Edits to an antibody Fv against Evasin P672

The target is Evasin P672 from Rhipicephalus pulchellus: VCEVSEQEGVGEDNATEDEDYEDFFKPVTCYFANSTVGPLRPPNCTVVCTNNTAWWNDTKSDGGHCYSEYRPEKRTHSREIYNCTIGVCGNGTCIANHTYADCW

The starting Fv, numbered sequentially along each chain: VH: QVQLVQSGAEVKKPGASVKVSCKASGYIFTFYKINWVRQAPGQGLEWMGEIDGYQGYTYYDEKFQGRVTMTRDTSISTAYMELSRLRSDDTAVYYCARKLIFGGPGFDYWGQGTTVTVSS VL: DIQMTQSPSFLSASVGDRVTITCRASQSISDELAWYQQKPEKAPKRLIYKASNLDSGVPSRFSGSGSGTEFTLTISSLQPEDFATYYCQQYFDLPRTFGQGTKLEIK

The predicted pose of the binder on its target:
Amino acid sequence: VCEVSEQEGVGEDNATEDEDYEDFFKPVTCYFANSTVGPLRPPNCTVVCTNNTAWWNDTKSDGGHCYSEYRPEKRTHSREIYNCTIGVCGNGTCIANHTYADCW
Amino acid sequence: QVQLVQSGAEVKKPGASVKVSCKASGYIFTFYKINWVRQAPGQGLEWMGEIDGYQGYTYYDEKFQGRVTMTRDTSISTAYMELSRLRSDDTAVYYCARKLIFGGPGFDYWGQGTTVTVSS
Amino acid sequence: DIQMTQSPSFLSASVGDRVTITCRASQSISDELAWYQQKPEKAPKRLIYKASNLDSGVPSRFSGSGSGTEFTLTISSLQPEDFATYYCQQYFDLPRTFGQGTKLEIK
Repeated sequence: VCEVSEQEGVGEDNATEDEDYEDFFKPVTCYFANSTVGPLRPPNCTVVCTNNTAWWNDTKSDGGHCYSEYRPEKRTHSREIYNCTIGVCGNGTCIANHTYADCW
Repeated sequence: QVQLVQSGAEVKKPGASVKVSCKASGYIFTFYKINWVRQAPGQGLEWMGEIDGYQGYTYYDEKFQGRVTMTRDTSISTAYMELSRLRSDDTAVYYCARKLIFGGPGFDYWGQGTTVTVSS
Repeated sequence: DIQMTQSPSFLSASVGDRVTITCRASQSISDELAWYQQKPEKAPKRLIYKASNLDSGVPSRFSGSGSGTEFTLTISSLQPEDFATYYCQQYFDLPRTFGQGTKLEIK
């Protein structure tokens, strides 16, 4: 899952500002950690995004789940898995809320 | 702009150790792992292991367990790979490459490579 | 460990040809596969990530497809600068593993 910004060929498959052409809304992919509680931002609440032309950082200063720490999980899975300490982003920082989830 | 700049070429005798550095710039070092990959002359790419920049966890390919140590210094955004008890078949170019700690697009930036020659 | 098997190991082709390189994983890796191009005495360069996403600056004649265990890299009309060695690589699990490589030579 990724968060889609609205501008510069980004958006949720759409941009509405300055497009008077059938110019191209490029799909935007942002790289969150995956987890059993949904996508997670890193500790500074900034994810790396791309529209296959450009790469940028997308910062969220409020709301949204994040991880503050992680630790390797015991190998009982078919892929690389960690246990993440979960938090919520506030002012660009992950504020841990003492819950945990598998993450990858 | 992202860069990974590695230390210079090394010539070593069998039985010695080598430590290669990989200095990162242009990105937040602690959100990435540094992977080490080597390539012997005329051969394919061989993954050696990785270290995460945030918490410092390491994972070494079984082939190198006991001979490789990966470390990092977050204050200078630099990762290190040390290979001990060198032998002639350790002659290779050694690369560092970064990967997001979770998910992401694989190894997006690579260092220029460090040639290590092990000869008697 | 997840083994990555590339096919073919060598490929001889002419400028203008369409070429396909296949990569098979020993277990499902979802779409967590990248393709790299490497020219002599240079570091590998990523072409494709997440099986099918073209890296910026990579010509559109390159494409990737697949998910699960079977993946392909296609060059639709081979150019002189495409003669190189190509590697697939999974980043789904530890250890990370590369295919053995496909050397693409000019005929």

All structures and effects on binding described here are computational predictions, not measurements.

(1) The heavy I28F + K33R + G103I variant is predicted to bind worse than the starting Fv. In CDR-H1, Phe28 remains peripheral, while Arg33 keeps the lysine's hydrogen bond to target Tyr82 but loses its salt bridge to Glu80. In CDR-H3, Ile103 meets target Glu6 and Trp104, where glycine only grazes the latter. No single edit can be blamed, and the starting Fv remains the current lead.

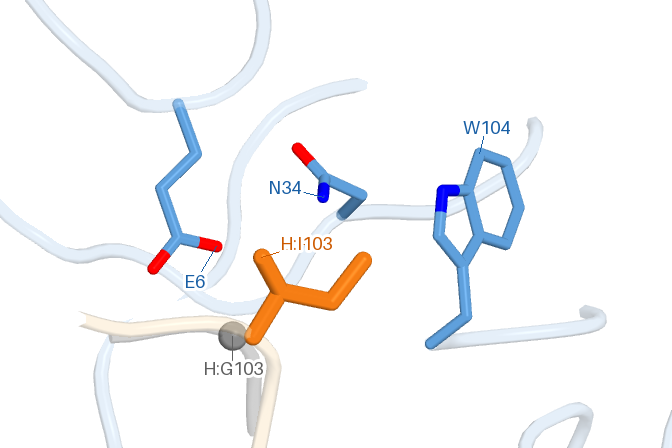
Heavy G103I near target Glu6, Asn34 and Trp104, with the old residue gray, the new one orange and the target blue. Only one of the repeated predictions is pictured each time, with dashes for its possible hydrogen bonds; the text counts only contacts that most of the models share.

(2) The predicted effect of light F92Y + L94Y is weaker binding. In CDR-L3, Tyr92 retains target Arg79 but lets go of Ser78, and Tyr94 adds a hydrogen bond to target Glu80. Between them, light Asp93 loses its contacts with target Arg79 and the Glu80 backbone, which may outweigh that gain. Both edits are dropped.

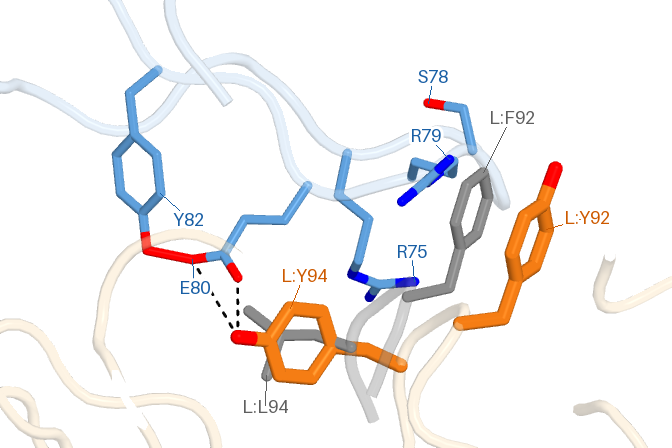
Light F92Y + L94Y with target Arg75, Ser78, Arg79, Glu80 and Tyr82.

(3) With heavy F31Y + light R96Y, predicted binding goes up slightly. The pose shifts, and heavy residue 31 keeps target Pro42 while exchanging Asn44 for the target's Tyr31. In CDR-L3, Tyr96 replaces a salt bridge to target Glu80 with a hydrogen bond and packing. Either edit could be responsible, and this candidate becomes the current lead.

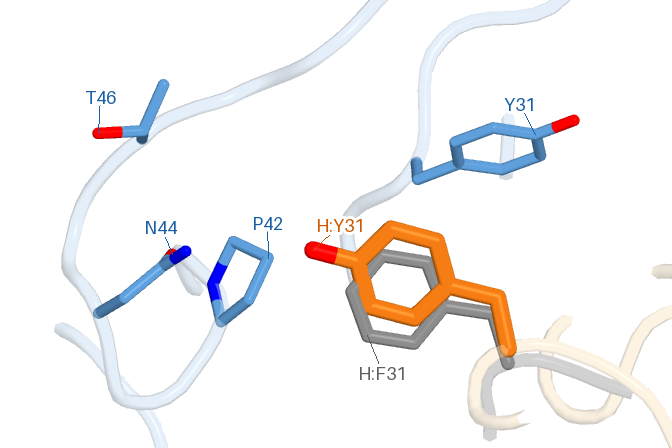
Heavy F31Y near target Tyr31, Pro42, Asn44 and Thr46, with the old binder laid onto the new pose.

(4) The heavy I28V + heavy G103I + light S56V variant is modelled to engage the target far less strongly than the current lead. The shorter heavy Val28 loses target Val48, heavy Ile103 lies against target Tyr31 through Asn34, and light Val56 gives CDR-L2 a contact with target Thr53. The Fv shifts and heavy Lys33 loses its salt bridge, suggesting that the new packing comes at the expense of existing contacts. The edits are discarded.

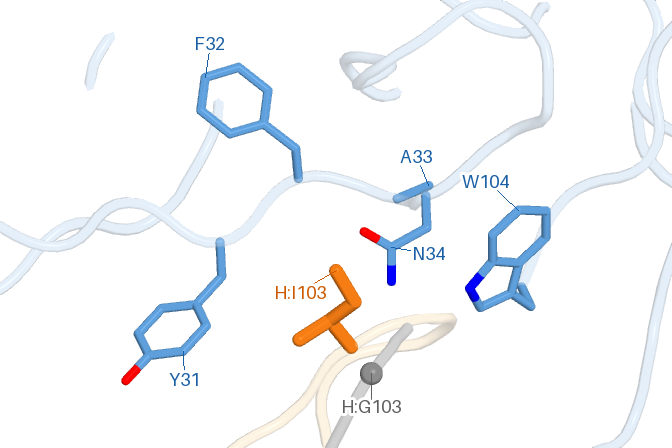
Heavy G103I with target Tyr31 through Asn34 and Trp104.

(5) The model estimates that heavy Y54F + heavy Q55Y + light D93E leaves binding about unchanged. In CDR-H2, Phe54 loses target Pro43, and Tyr55 touches target Tyr70 without the glutamine's hydrogen bond to its backbone. Light residue 93 stays marginal. As the pose shifts, target Arg79 passes from light Glu32 and Phe92 to heavy Thr58 and Tyr59, perhaps an even exchange. The current lead stands.

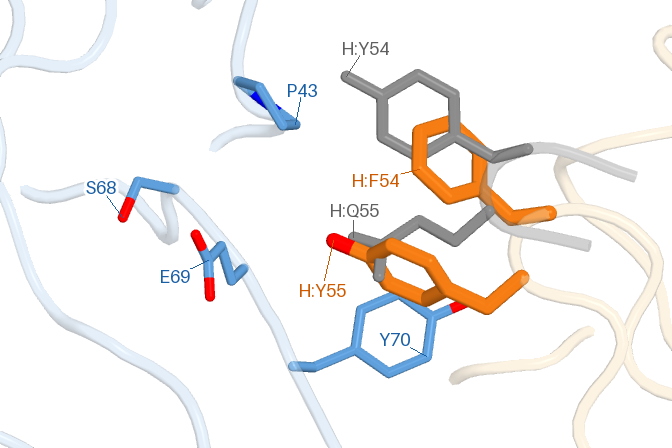
Heavy Y54F + Q55Y with target Pro43, Ser68, Glu69 and Tyr70.

(6) For the candidate carrying heavy G103I + light Y96R, computed association is on par with the current lead. Light Arg96 restores its salt bridge to target Glu80, while heavy Ile103, in a shifted pose, contacts target Arg79, Trp104 and the N-terminus. The edits may be neutral or may cancel, and neither is kept.

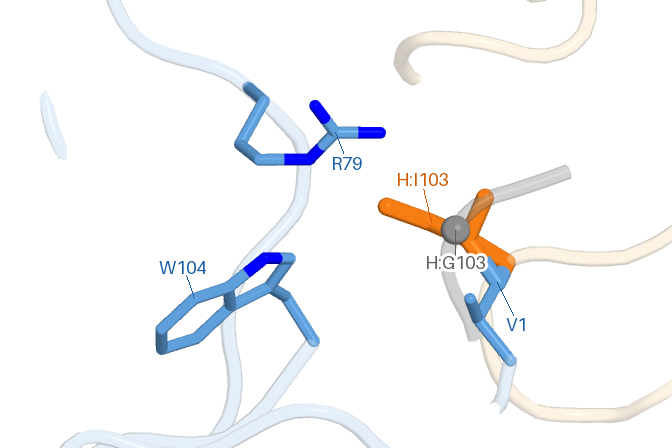
Heavy G103I with target Val1, Arg79 and Trp104.

(7) The heavy Y31N variant is predicted to bind better. Asn31 gives up the ring's contact with target Tyr31, keeps Pro42, and hydrogen-bonds to Asn44 and the Thr46 backbone. The pose adjusts, bringing heavy Ile28 against those last two residues. A compact amide appears to suit this polar patch better than an aromatic ring. This candidate becomes the current lead.

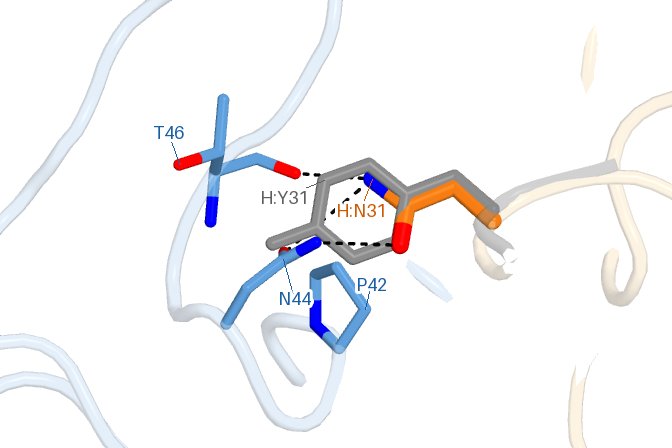
Heavy Y31N near target Pro42, Asn44 and Thr46, with the old binder laid onto the new pose.

(8) The expected effect of heavy G103I alone is much weaker binding. Glycine only skims target Asn34 and Trp104, whereas isoleucine rests against Arg79 and Trp104 and hydrogen-bonds through its backbone to Ser5. Meanwhile, heavy Asp52 and Tyr54 lose their packing against target Tyr70. A branched side chain may restrict CDR-H3 and unsettle the neighbouring loop in this background. Glycine is retained.

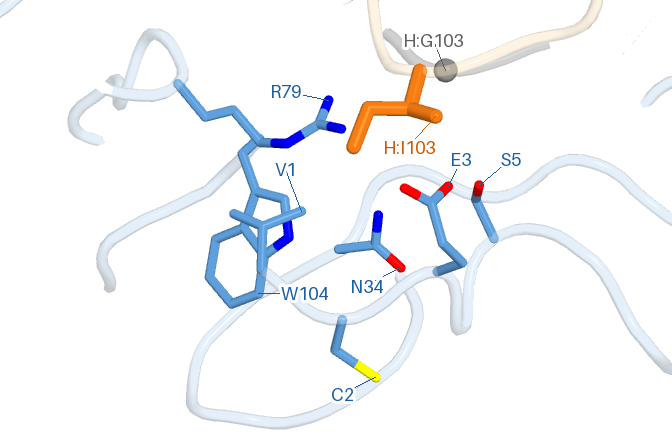
Heavy G103I with target Ser5, Asn34, Arg79, Trp104 and the N-terminal residues.

(9) With heavy K33R + Y54F + G103I, predicted binding goes down. Heavy Arg33 keeps the salt bridge to target Glu80 and adds a hydrogen bond to Tyr82. Heavy Phe54 loses the hydrogen bond to the target Ser68 backbone and moves from Tyr70 to Ser68 and Glu69. Heavy Ile103 reaches target Gln7, Glu8 and Arg79, and its result alone makes it the likeliest liability. The current lead is unchanged.

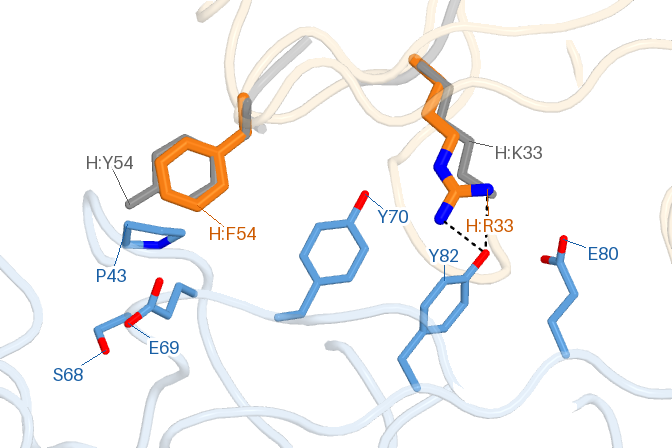
Heavy K33R + Y54F with target Pro43, Ser68 through Tyr70, Glu80 and Tyr82.

(10) The heavy Q55A variant is modelled to engage the target about as strongly as the current lead. Alanine still touches target Tyr70 but forfeits the hydrogen bond to its backbone and the contact with Glu69, so these seem dispensable. The edit is not carried forward.

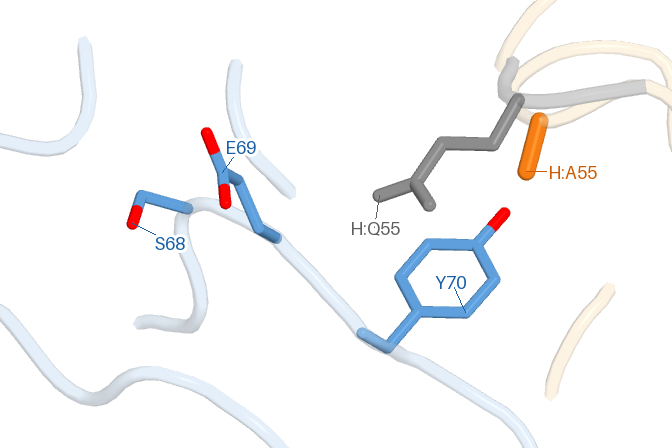
Heavy Q55A with target Ser68, Glu69 and Tyr70.

(11) The model estimates that heavy K33R + heavy Y54F + light Y96R boosts binding slightly. The salt bridge to target Glu80 passes from heavy residue 33 to light Arg96, and heavy Arg33 hydrogen-bonds to target Tyr82 instead. Heavy Phe54, lacking the hydroxyl, lies against target Pro43, Ser68 and Glu69. The two arginines may divide the polar contacts usefully, although no edit is isolated. All three edits enter the current lead.

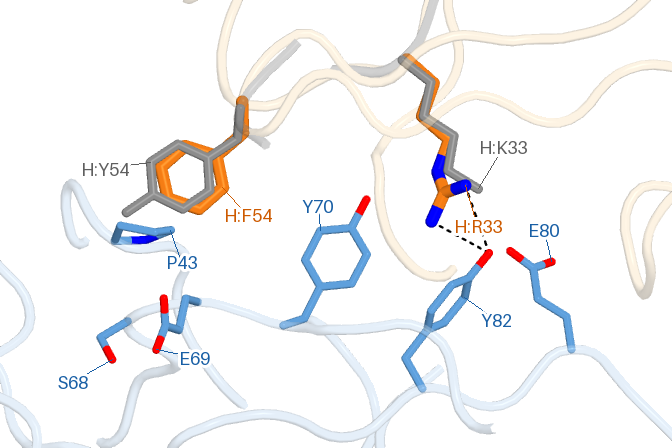
Heavy K33R + Y54F beside target Pro43, Ser68 through Tyr70, Glu80 and Tyr82.

(12) For the candidate carrying heavy Q55R + heavy Y57W + light F92N, computed association is disfavored relative to the current lead. Heavy Arg55 gains a salt bridge to target Glu69. Heavy Trp57 reaches target Tyr82 but lacks the tyrosine's hydrogen bond to the Tyr70 backbone. Target Arg79 loses both light residue 92 and its salt bridge with light Glu32. These losses plausibly outweigh the gains, and the edits are dropped.

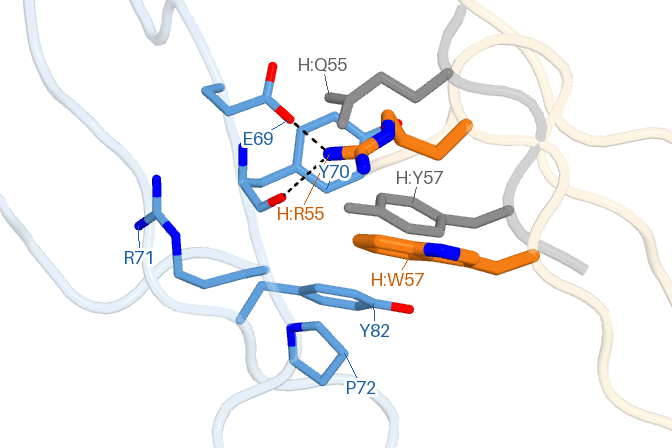
Heavy Q55R + Y57W with target Glu69 through Pro72 and Tyr82.

(13) The heavy D52M + light R96N variant is predicted to bind worse. In CDR-H2, Met52 contacts target Tyr70 and Tyr82 without the aspartate's hydrogen bond to Tyr70. The short, neutral light Asn96 loses the salt bridge to target Glu80, and the pose shifts. Either polar loss could matter, and neither edit is kept.

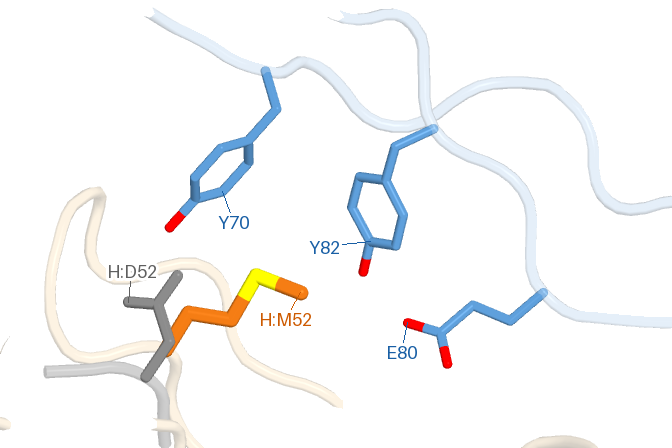
Heavy D52M with target Tyr70, Glu80 and Tyr82.

(14) The expected effect of heavy F102I + light D93H is weaker binding. Heavy Phe102, in CDR-H3, sits among target Ala33, Tyr67, Tyr70, Tyr82, Cys84, Cys103 and Trp104. Isoleucine loses Cys84 and may fill this aromatic pocket less well. Light His93 turns from target Arg79 and Glu80 toward His77 and Ser78, and light Glu32 loses its salt bridge. The two effects cannot be separated, and the current lead stands.

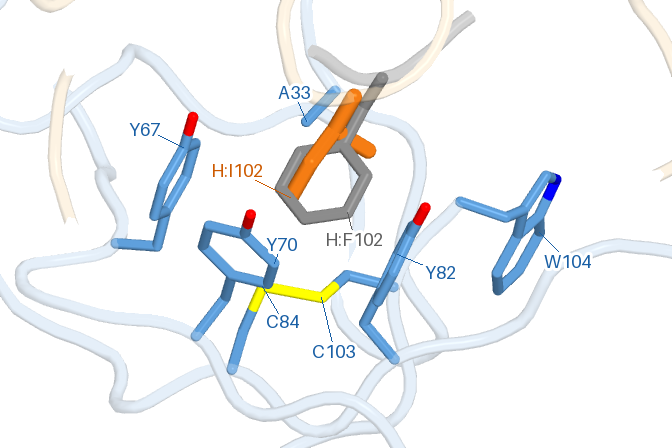
Heavy F102I with target Ala33, Tyr67, Tyr70, Tyr82, Cys84, Cys103 and Trp104.

The best design is candidate 11, predicted to bind far better than the starting Fv through a confidently modelled interface. Its net edits are heavy F31N + K33R + Y54F, with the light chain back at its original sequence.

Final sequence: VH: QVQLVQSGAEVKKPGASVKVSCKASGYIFTNYRINWVRQAPGQGLEWMGEIDGFQGYTYYDEKFQGRVTMTRDTSISTAYMELSRLRSDDTAVYYCARKLIFGGPGFDYWGQGTTVTVSS VL: DIQMTQSPSFLSASVGDRVTITCRASQSISDELAWYQQKPEKAPKRLIYKASNLDSGVPSRFSGSGSGTEFTLTISSLQPEDFATYYCQQYFDLPRTFGQGTKLEIK

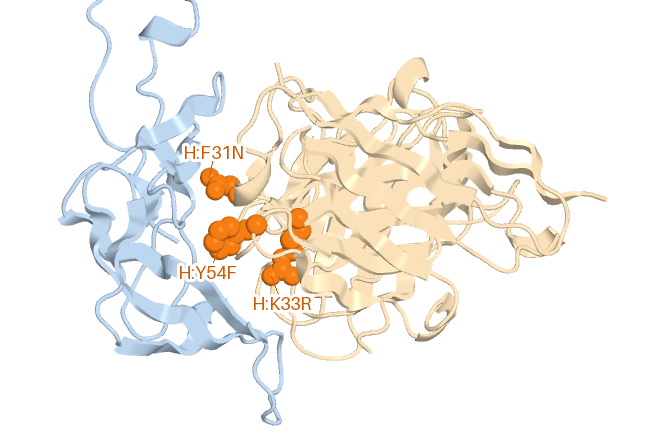
The final complex, with the target pale blue, the binder pale orange and side chains that differ from the start as orange spheres.

Against this target, the predictions favor an aromatic core with well-placed polar partners. Heavy Phe102 fills the tyrosine-rich pocket, heavy Asp52 and Tyr57 hydrogen-bond to target Tyr70, and a ring at heavy 54 covers target Pro43. The clearest single gain is a small amide at heavy 31, facing target Asn44 and Thr46. Heavy Arg33 bonds to target Tyr82, light Arg96 complements target Glu80, and light Glu32 and Phe92 hold target Arg79. Heavy 55 tolerates alanine. The predictions favor glycine over isoleucine at heavy 103, despite the added contacts. Less certainly, since the edits come in combinations, they disfavor removing the ring at heavy 102 or light 92, or the charges at heavy 52 and light 96.